# An antibody Fv against bacterial glutaredoxin

The target is a bacterial glutaredoxin: MRKLKLYYFDECLFCKKVIQYMERNNIEVEMANIHKDPKNKEELIKLGGKEQVPMLLIDGKPLYESDDIIKWLKENM

The starting antibody Fv, numbered sequentially along each chain, is: VH: QVQLQETGGGLVQPGASMKLSCKASGFDFGMYYIYWVRQRPGQGLEWVAWINDLIESTDYNDKVKGRATITRDTSSNTAYLQMSSLTSEDTAVYYCARFSDRDRYWGQGTTVTVSS VL: DIVLTQTPLTLPVSPGQRATISCRASQSFDELLNNFLQWYQQKPGQPPKLLVYWASNLASGVPARFSGSGSGTDFTLTIHPVEPEDFATYFCQQDGVPPMTFGGGTKLEIK

In silico complex, binder last:
Amino acid sequence: MRKLKLYYFDECLFCKKVIQYMERNNIEVEMANIHKDPKNKEELIKLGGKEQVPMLLIDGKPLYESDDIIKWLKENM
Amino acid sequence: QVQLQETGGGLVQPGASMKLSCKASGFDFGMYYIYWVRQRPGQGLEWVAWINDLIESTDYNDKVKGRATITRDTSSNTAYLQMSSLTSEDTAVYYCARFSDRDRYWGQGTTVTVSS
Amino acid sequence: DIVLTQTPLTLPVSPGQRATISCRASQSFDELLNNFLQWYQQKPGQPPKLLVYWASNLASGVPARFSGSGSGTDFTLTIHPVEPEDFATYFCQQDGVPPMTFGGGTKLEIK
Repeated sequence: MRKLKLYYFDECLFCKKVIQYMERNNIEVEMANIHKDPKNKEELIKLGGKEQVPMLLIDGKPLYESDDIIKWLKENM
Repeated sequence: QVQLQETGGGLVQPGASMKLSCKASGFDFGMYYIYWVRQRPGQGLEWVAWINDLIESTDYNDKVKGRATITRDTSSNTAYLQMSSLTSEDTAVYYCARFSDRDRYWGQGTTVTVSS
Repeated sequence: DIVLTQTPLTLPVSPGQRATISCRASQSFDELLNNFLQWYQQKPGQPPKLLVYWASNLASGVPARFSGSGSGTDFTLTIHPVEPEDFATYFCQQDGVPPMTFGGGTKLEIK
């Protein structure tokens, strides 16, 4: 089972479409709100190398950009 | 190939209604934010409305709220903007656009002229 | 709403020179951190064409003479060298804080 973690913030429209895709398809992931917990922002930068959301962490590897994230979910979930 | 094509512009009388169409091809229409953005003569760009079927939501600029409706027809891959109670302030080129993280696709625009 | 203020309004430049266009946001995007700031080129009678997304990423098919930089509130589009086809109007745009807003534009003119 893959370990998935989504880095996001609430107002982010592109994050919202990833989250809604996951909800419609019953895909459960750990949620990391970067505005509510500064540790999540620090993790985003450390693991991904840039302050960019949405970012899906897939078994420790970062995947950026909402369209690519949704494509990966379609193909792997 | 992603393409957006607007139709439905033209000359209309003040107080009338209009319905603009945005035909999309080359992508799944429902996954993306589809915007209507307008540009008044000699002025900058202004969002009008957006729809995203994946998040089941729409939104409207306050200037058009109450007299504008954005919808879509999934069978024809087409979005619509209806506006009523038109005034000269609504005279503009209306663009349909698909916005995502790295891609901003725009149609060619359709011109609406509201004149008495 | 985030107000995007562009300077200058008109920028006369000769082909071969450097053009620098600024966009300042009324609130910082540092806390949002994507720098959801785009640059577009628009020629008369044409739709906007995306040049740069997220402050510094060059859009597909855009020549390397275009570059974007900045963060927080201050963003810059640089064109070097300016080519004859680059004379147009340039807009910044943000979609990080709804609603989406645009700068007022900068007209790049032949000097």

All structures and effects on binding here are a model's predictions, and none has been measured.

## The target helix from Leu13 to Arg24 and its surroundings

Does changing heavy-chain tyrosine 32 to phenylalanine, tyrosine 33 to asparagine and leucine 54 to aspartate give the target a stronger partner? No, a weaker one is predicted. In the starting design, Tyr32 rests against target Asp67, while Tyr33 touches target Leu13 and hydrogen-bonds to its backbone. Leu54 lies against target Lys17, Gln20, Tyr21 and Arg24. The variant cannot be placed reliably. Burying a charge where leucine sat could be costly, but this trial cannot separate the three replacements.

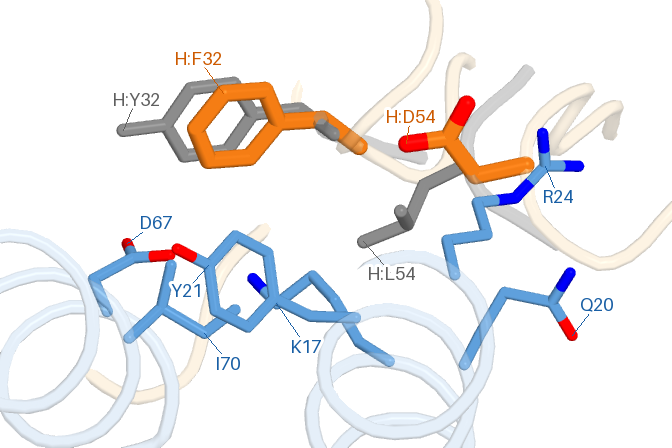
Heavy-chain leucine 54 to aspartate and tyrosine 32 to phenylalanine near target Lys17, Tyr21 and Asp67, with old side chains gray, new ones orange and target residues blue. Dashes in these pictures mark polar contacts in a single prediction; only those that persist from model to model count as bonds in the text.

Can I order heavy-chain tyrosine 33 to asparagine alone without worrying about losing binding? No, predicted binding drops. Again the model finds no dependable arrangement. Asparagine can form hydrogen bonds, but it is probably too short to reach the target Leu13 backbone from this CDR-H1 position, and it has no ring to cover the leucine side chain.

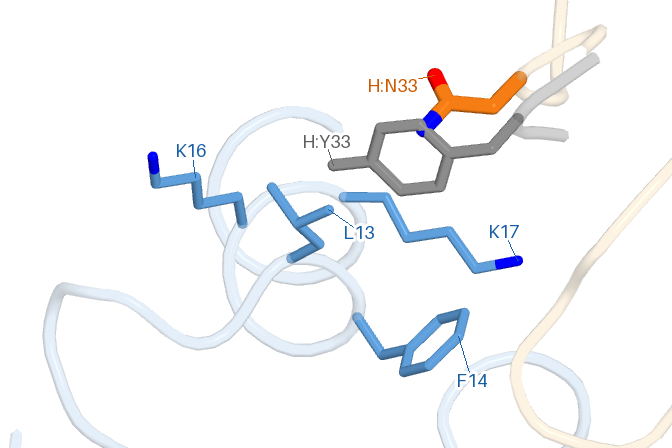
Heavy-chain tyrosine 33 to asparagine, laid onto the earlier pose beside target Leu13, Phe14 and Lys17.

Does heavy-chain isoleucine 55 to phenylalanine leave the target bound more firmly? No, less firmly, the model predicts. Ile55, in CDR-H2, leans on target Lys16. The variant's position is too uncertain to read new contacts, but a rigid ring may be too bulky this close to the helix.

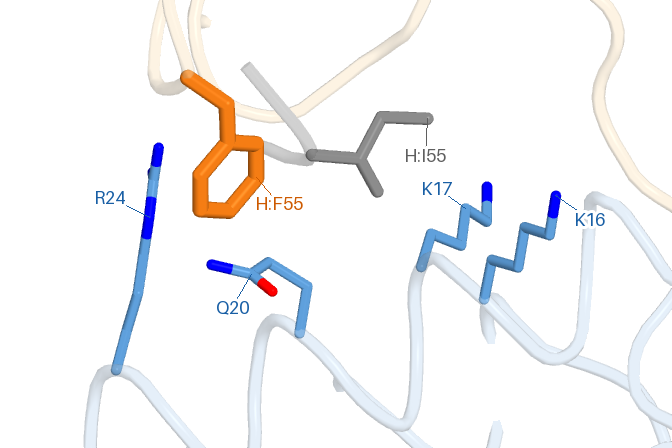
Heavy-chain isoleucine 55 to phenylalanine, laid onto the earlier pose beside target Lys16, Lys17, Gln20 and Arg24.

What is the effect of light-chain leucine 32 to isoleucine on predicted binding? Roughly neutral. Leucine at this CDR-L1 position touches target Phe9, whereas isoleucine touches target His35. Trading one ring for another seems an even exchange, and the starting design remains the best design so far.

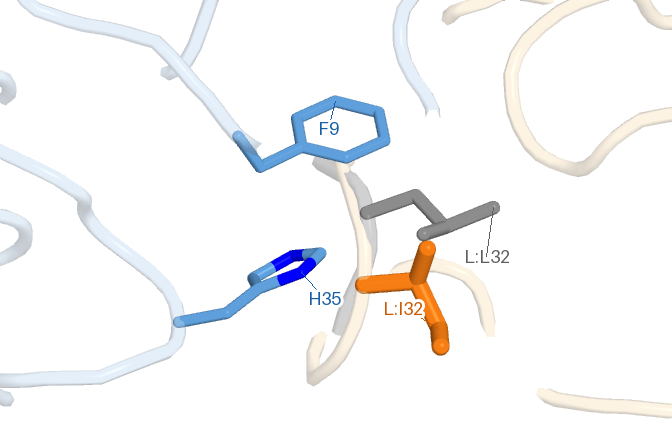
Light-chain leucine 32 to isoleucine beside target Phe9 and His35.

Could you check whether heavy-chain asparagine 52 to arginine makes a stronger partner? No, a far weaker one is predicted. Asn52, in CDR-H2, only grazes target Lys17, and the variant has no convincing placement. Arginine would bring a long, positive side chain up to a positive lysine, so repulsion and crowding are both plausible causes.

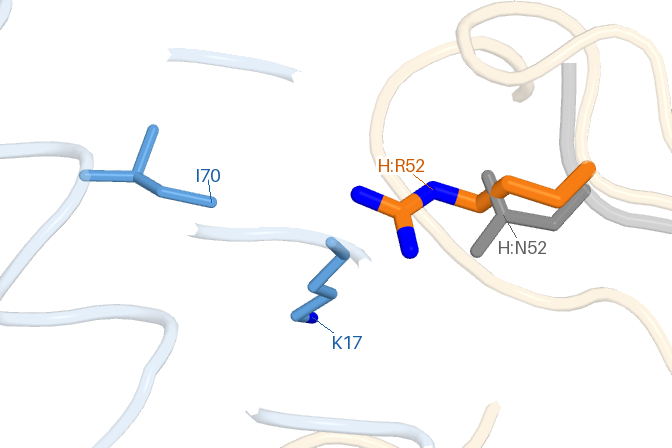
Heavy-chain asparagine 52 to arginine, laid onto the earlier pose near target Lys17 and Ile70.

## The target helix bearing Asp67, Ile70 and Lys74

Can I order heavy-chain aspartate 28 to glutamate and methionine 31 to aspartate, with light-chain valine 97 to isoleucine, without losing binding? Yes, predicted binding improves, and this becomes the best design so far. Met31 lies against target Ile70, while the new Asp31 forms a salt bridge with target Lys74. The other two positions have no consistent contact before or after. The charge pair is the likeliest explanation, although no trial isolates it. All three replacements carry forward.

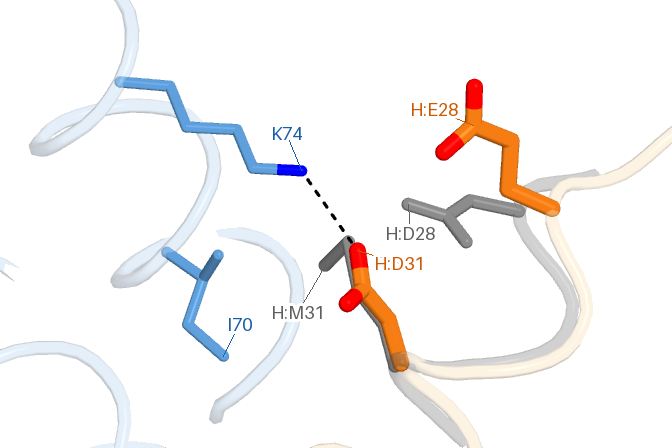
Heavy-chain methionine 31 to aspartate and aspartate 28 to glutamate, with target Ile70 and Lys74.

I'm curious: does heavy-chain aspartate 31 to alanine, with tyrosine 32 to asparagine, hold the target more firmly than the best design so far? No, less firmly in the prediction. Alanine cannot keep the salt bridge to target Lys74, and asparagine offers less surface to target Asp67 than tyrosine does. Either loss could matter, and the modelled complex is too uncertain to show new contacts.

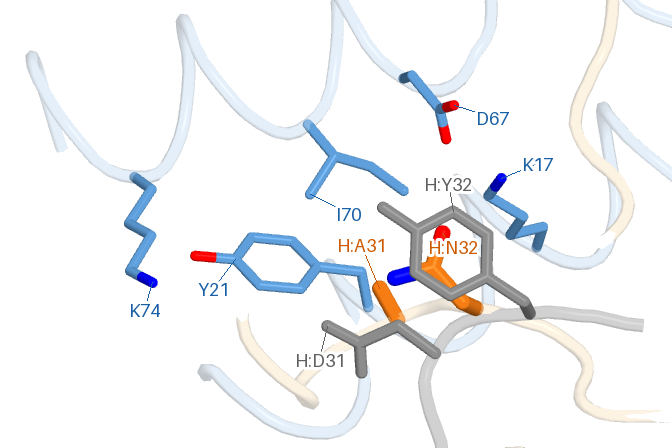
Heavy-chain aspartate 31 to alanine and tyrosine 32 to asparagine near target Asp67, Ile70 and Lys74.

What is the effect of heavy-chain serine 100 to lysine on predicted binding? Strongly negative. Ser100, in CDR-H3, hydrogen-bonds to target Asp67. Lysine might seem a natural match for that acid, yet the model cannot settle on a complex. The site may have room only for a short side chain, whatever the charge.

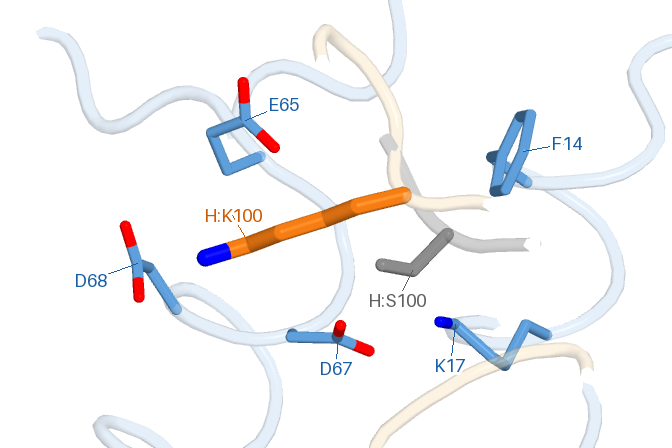
Heavy-chain serine 100 to lysine near target Glu65, Asp67 and Asp68.

## Around target Lys41, Lys17 and His35

Does light-chain aspartate 30 to glutamate give the target a stronger partner? No, the model predicts an about equivalent one. Both acids only brush target Lys41, although light-chain Leu33 picks up a contact with that lysine. The extra length appears to buy little, and Asp30 stays.

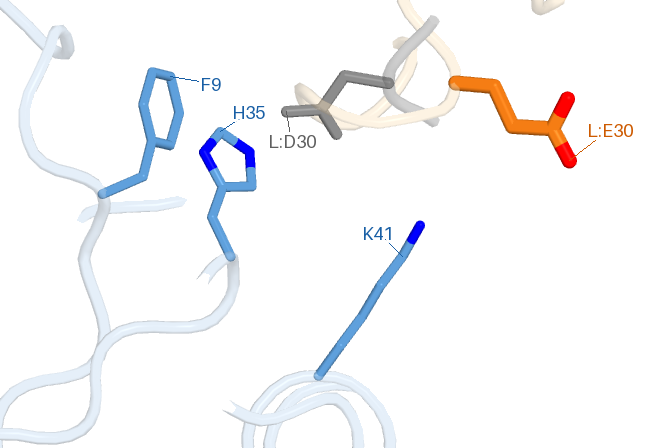
Light-chain aspartate 30 to glutamate near target Phe9, His35 and Lys41.

Can I order heavy-chain asparagine 52 to leucine without worrying about binding? Yes, predicted binding improves greatly, making this the best design so far. Leucine settles against target Lys17, which asparagine hardly reaches. Nearby, the heavy-chain Asp31 backbone gains a hydrogen bond to Lys17, heavy-chain Leu54 meets target Ile70, and heavy-chain Ile55 meets target Tyr21. Lysine has a long hydrocarbon stem beneath its charge. A nonpolar neighbour probably suits that stem better than polar asparagine or positive arginine does.

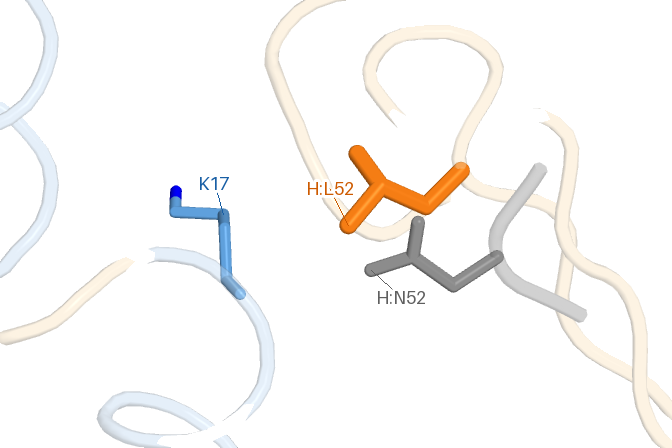
Heavy-chain asparagine 52 to leucine beside target Lys17.

Does heavy-chain isoleucine 55 to valine, with light-chain phenylalanine 29 to tyrosine, leave the target bound more firmly? Yes, more firmly by prediction, and both replacements join the best design so far. Ile55 by now touches target Gln20, Tyr21 and Arg24, and the smaller valine keeps Gln20 and Tyr21. Phe29 has no lasting contact, whereas Tyr29 lies against target Phe9 and His35. That cluster of rings may explain the gain, but the two changes are not tested apart.

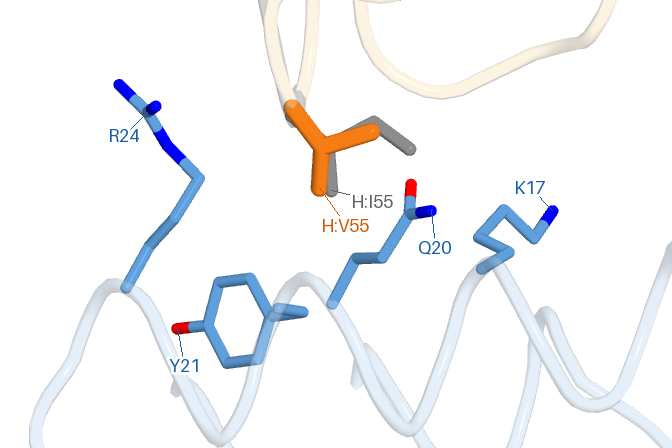
Heavy-chain isoleucine 55 to valine beside target Lys17, Gln20, Tyr21 and Arg24.

## The target loops around Glu65 and Glu51

What is the effect of heavy-chain aspartate 101 to glutamate, with arginine 102 to tyrosine, on predicted binding? Strongly negative. Asp101, in CDR-H3, hydrogen-bonds to target Ser66 and to the backbone of Ser66 and Asp67, despite the like charges of target Glu65 and Asp67. Glutamate keeps the Ser66 bonds and reaches target Phe14, but loses the Asp67 backbone bond. Tyr102 still touches Glu65, without arginine's salt bridge. Either loss may be responsible, and without the arginine the crowded acids may repel more.

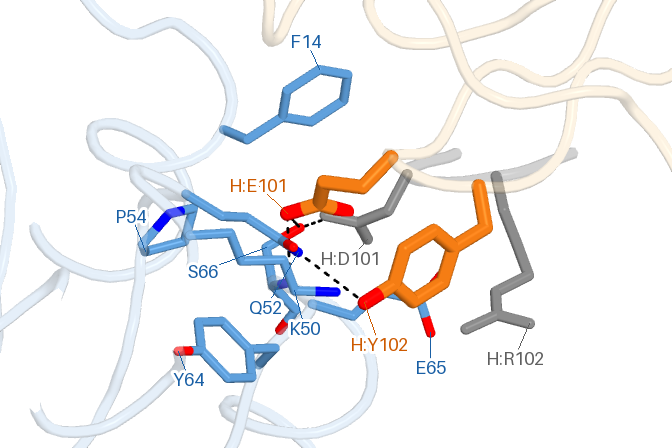
Heavy-chain aspartate 101 to glutamate and arginine 102 to tyrosine near target Phe14, Glu65 and Ser66.

Could you check whether light-chain asparagine 35 to tyrosine makes a stronger partner than the best design so far? Yes, a stronger one is predicted, and it carries forward. Asn35, in CDR-L1, touches target Gln52 and hydrogen-bonds to the target Glu51 backbone. Tyrosine gives up that bond but spreads across target Lys50, Glu51 and Gln52, while the light-chain Glu31 backbone gains a bond to Glu51. A broad ring seems well suited to lying along these long polar side chains.

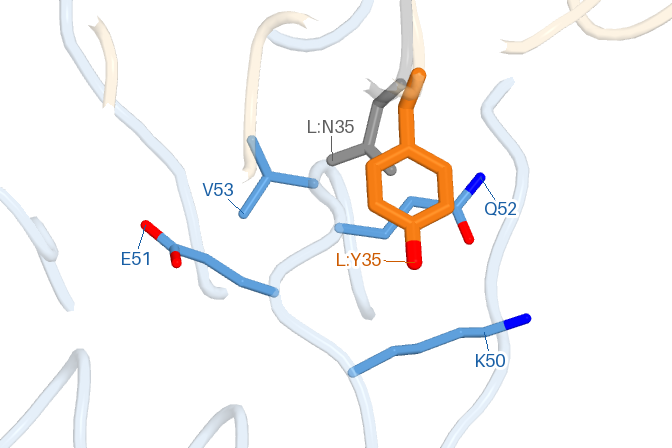
Light-chain asparagine 35 to tyrosine beside target Lys50, Glu51, Gln52 and Val53.

Can I order light-chain tyrosine 35 to lysine without losing binding? No, binding is expected to drop. Lysine makes no sustained contact, even with acidic target Glu51 nearby. Light-chain Glu31 loses its bond to Glu51, and light-chain Tyr29 leaves target Phe9 and His35. Gains elsewhere, including heavy-chain Ser100 bonding to target Asp67, apparently do not compensate. The ring may help position the rest of CDR-L1.

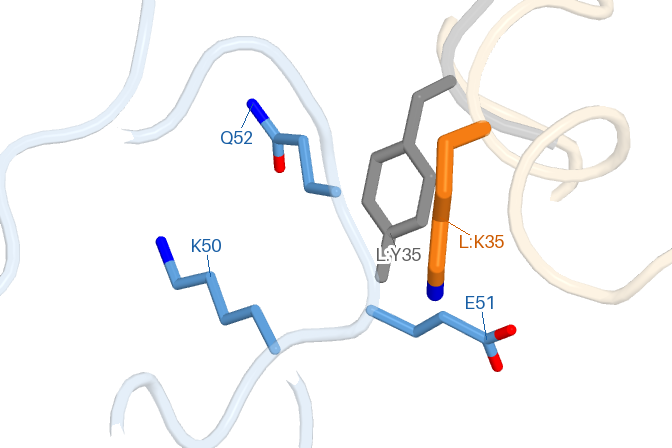
Light-chain tyrosine 35 to lysine near target Lys50, Glu51 and Gln52.

Does heavy-chain arginine 102 to asparagine, with light-chain tyrosine 29 to arginine, leave the target bound more firmly? No, far less firmly, the model predicts. Asn102 offers target Glu65 a hydrogen bond in place of a salt bridge, and Arg29 loses tyrosine's hold on target Phe9 and His35. Other contacts shift too: light-chain Leu32 gains target Glu11, but light-chain Asp30 loses a salt bridge to target Lys41 and heavy-chain Asp101 loses its bond to the target Asp67 backbone. The cost cannot be assigned to either replacement alone.

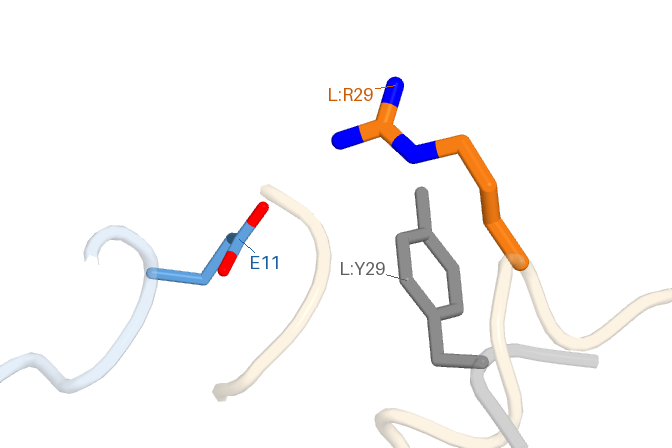
Light-chain tyrosine 29 to arginine near target Glu11, with the earlier binder laid onto the new pose.

What is the effect of heavy-chain aspartate 101 to lysine on predicted binding? Strongly negative. Lysine removes the like-charge pairing with target Glu65 and Asp67 and forms a salt bridge with target Asp68. However, the hydrogen bonds to target Ser66 disappear, and heavy-chain Arg102 loses Glu65 altogether. Aspartate's short, precise hydrogen bonding seems worth more here than a simple match of charges.

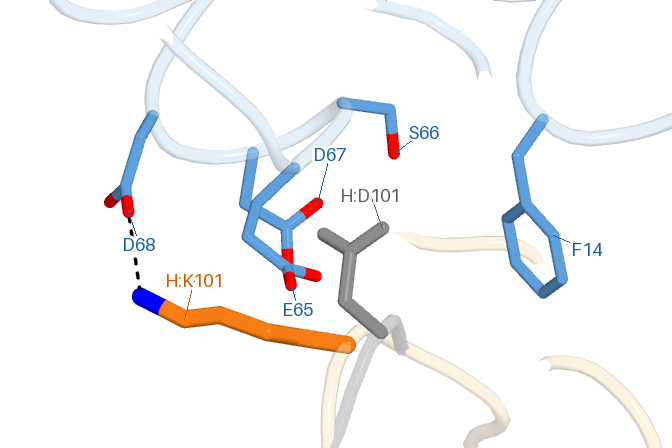
Heavy-chain aspartate 101 to lysine near target Glu65, Ser66, Asp67 and Asp68.

Does light-chain tyrosine 35 to methionine give the target a stronger partner? No, a weaker one is predicted. Methionine touches target Gln52 and Val53 but leaves Lys50 and Glu51. Light-chain Glu31 again loses its bond to Glu51, and heavy-chain Trp50 loses target Leu13, despite some gains elsewhere. Taken with asparagine and lysine, this suggests that the ring's flat shape matters more than length or hydrophobicity alone.

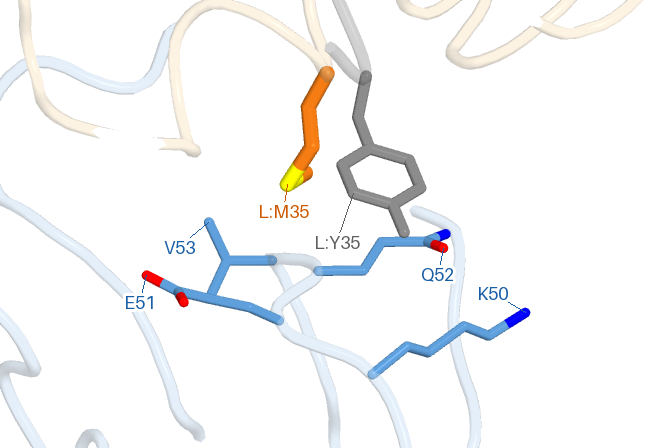
Light-chain tyrosine 35 to methionine beside target Lys50, Glu51, Gln52 and Val53.

## The whole interface

The best design overall carries heavy-chain Glu28, Asp31, Leu52 and Val55, with light-chain Tyr29, Tyr35 and Ile97. It is predicted to bind far better than the start, with a confidently modelled interface.

Its sequence is: VH: QVQLQETGGGLVQPGASMKLSCKASGFEFGDYYIYWVRQRPGQGLEWVAWILDLVESTDYNDKVKGRATITRDTSSNTAYLQMSSLTSEDTAVYYCARFSDRDRYWGQGTTVTVSS VL: DIVLTQTPLTLPVSPGQRATISCRASQSYDELLNYFLQWYQQKPGQPPKLLVYWASNLASGVPARFSGSGSGTDFTLTIHPVEPEDFATYFCQQDGIPPMTFGGGTKLEIK

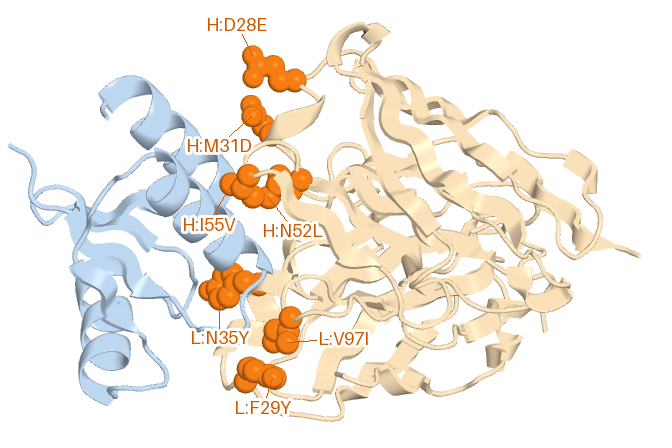
The whole final complex, with the target pale blue, the binder pale orange and side chains that differ from the start as orange spheres.

Along the target helix from Leu13 to Arg24, the predictions favor nonpolar and aromatic cover: heavy-chain Tyr33 over Leu13, and heavy-chain Leu52 against Lys17. Heavy-chain Leu54 and Val55 continue that surface toward target Tyr21. On the light chain, they favor Tyr35 across target Lys50 to Gln52. Light-chain Tyr29 against target Phe9 and His35 also looks useful, though it is only tested alongside other replacements.

Around target Glu65 to Asp67, they favor keeping heavy-chain Ser100 small and Asp101 in place for hydrogen bonding. Salt bridges from heavy-chain Arg102 to target Glu65 and from heavy-chain Asp31 to target Lys74 probably help, though neither position is changed alone. Light-chain positions 30 and 32 tolerate the close substitutes tried.

The predictions argue against asparagine at heavy-chain 33, phenylalanine at heavy-chain 55, arginine at heavy-chain 52, and lysine or methionine at light-chain 35. They also argue against lysine at heavy-chain 100 or 101, however inviting the target's nearby acids look.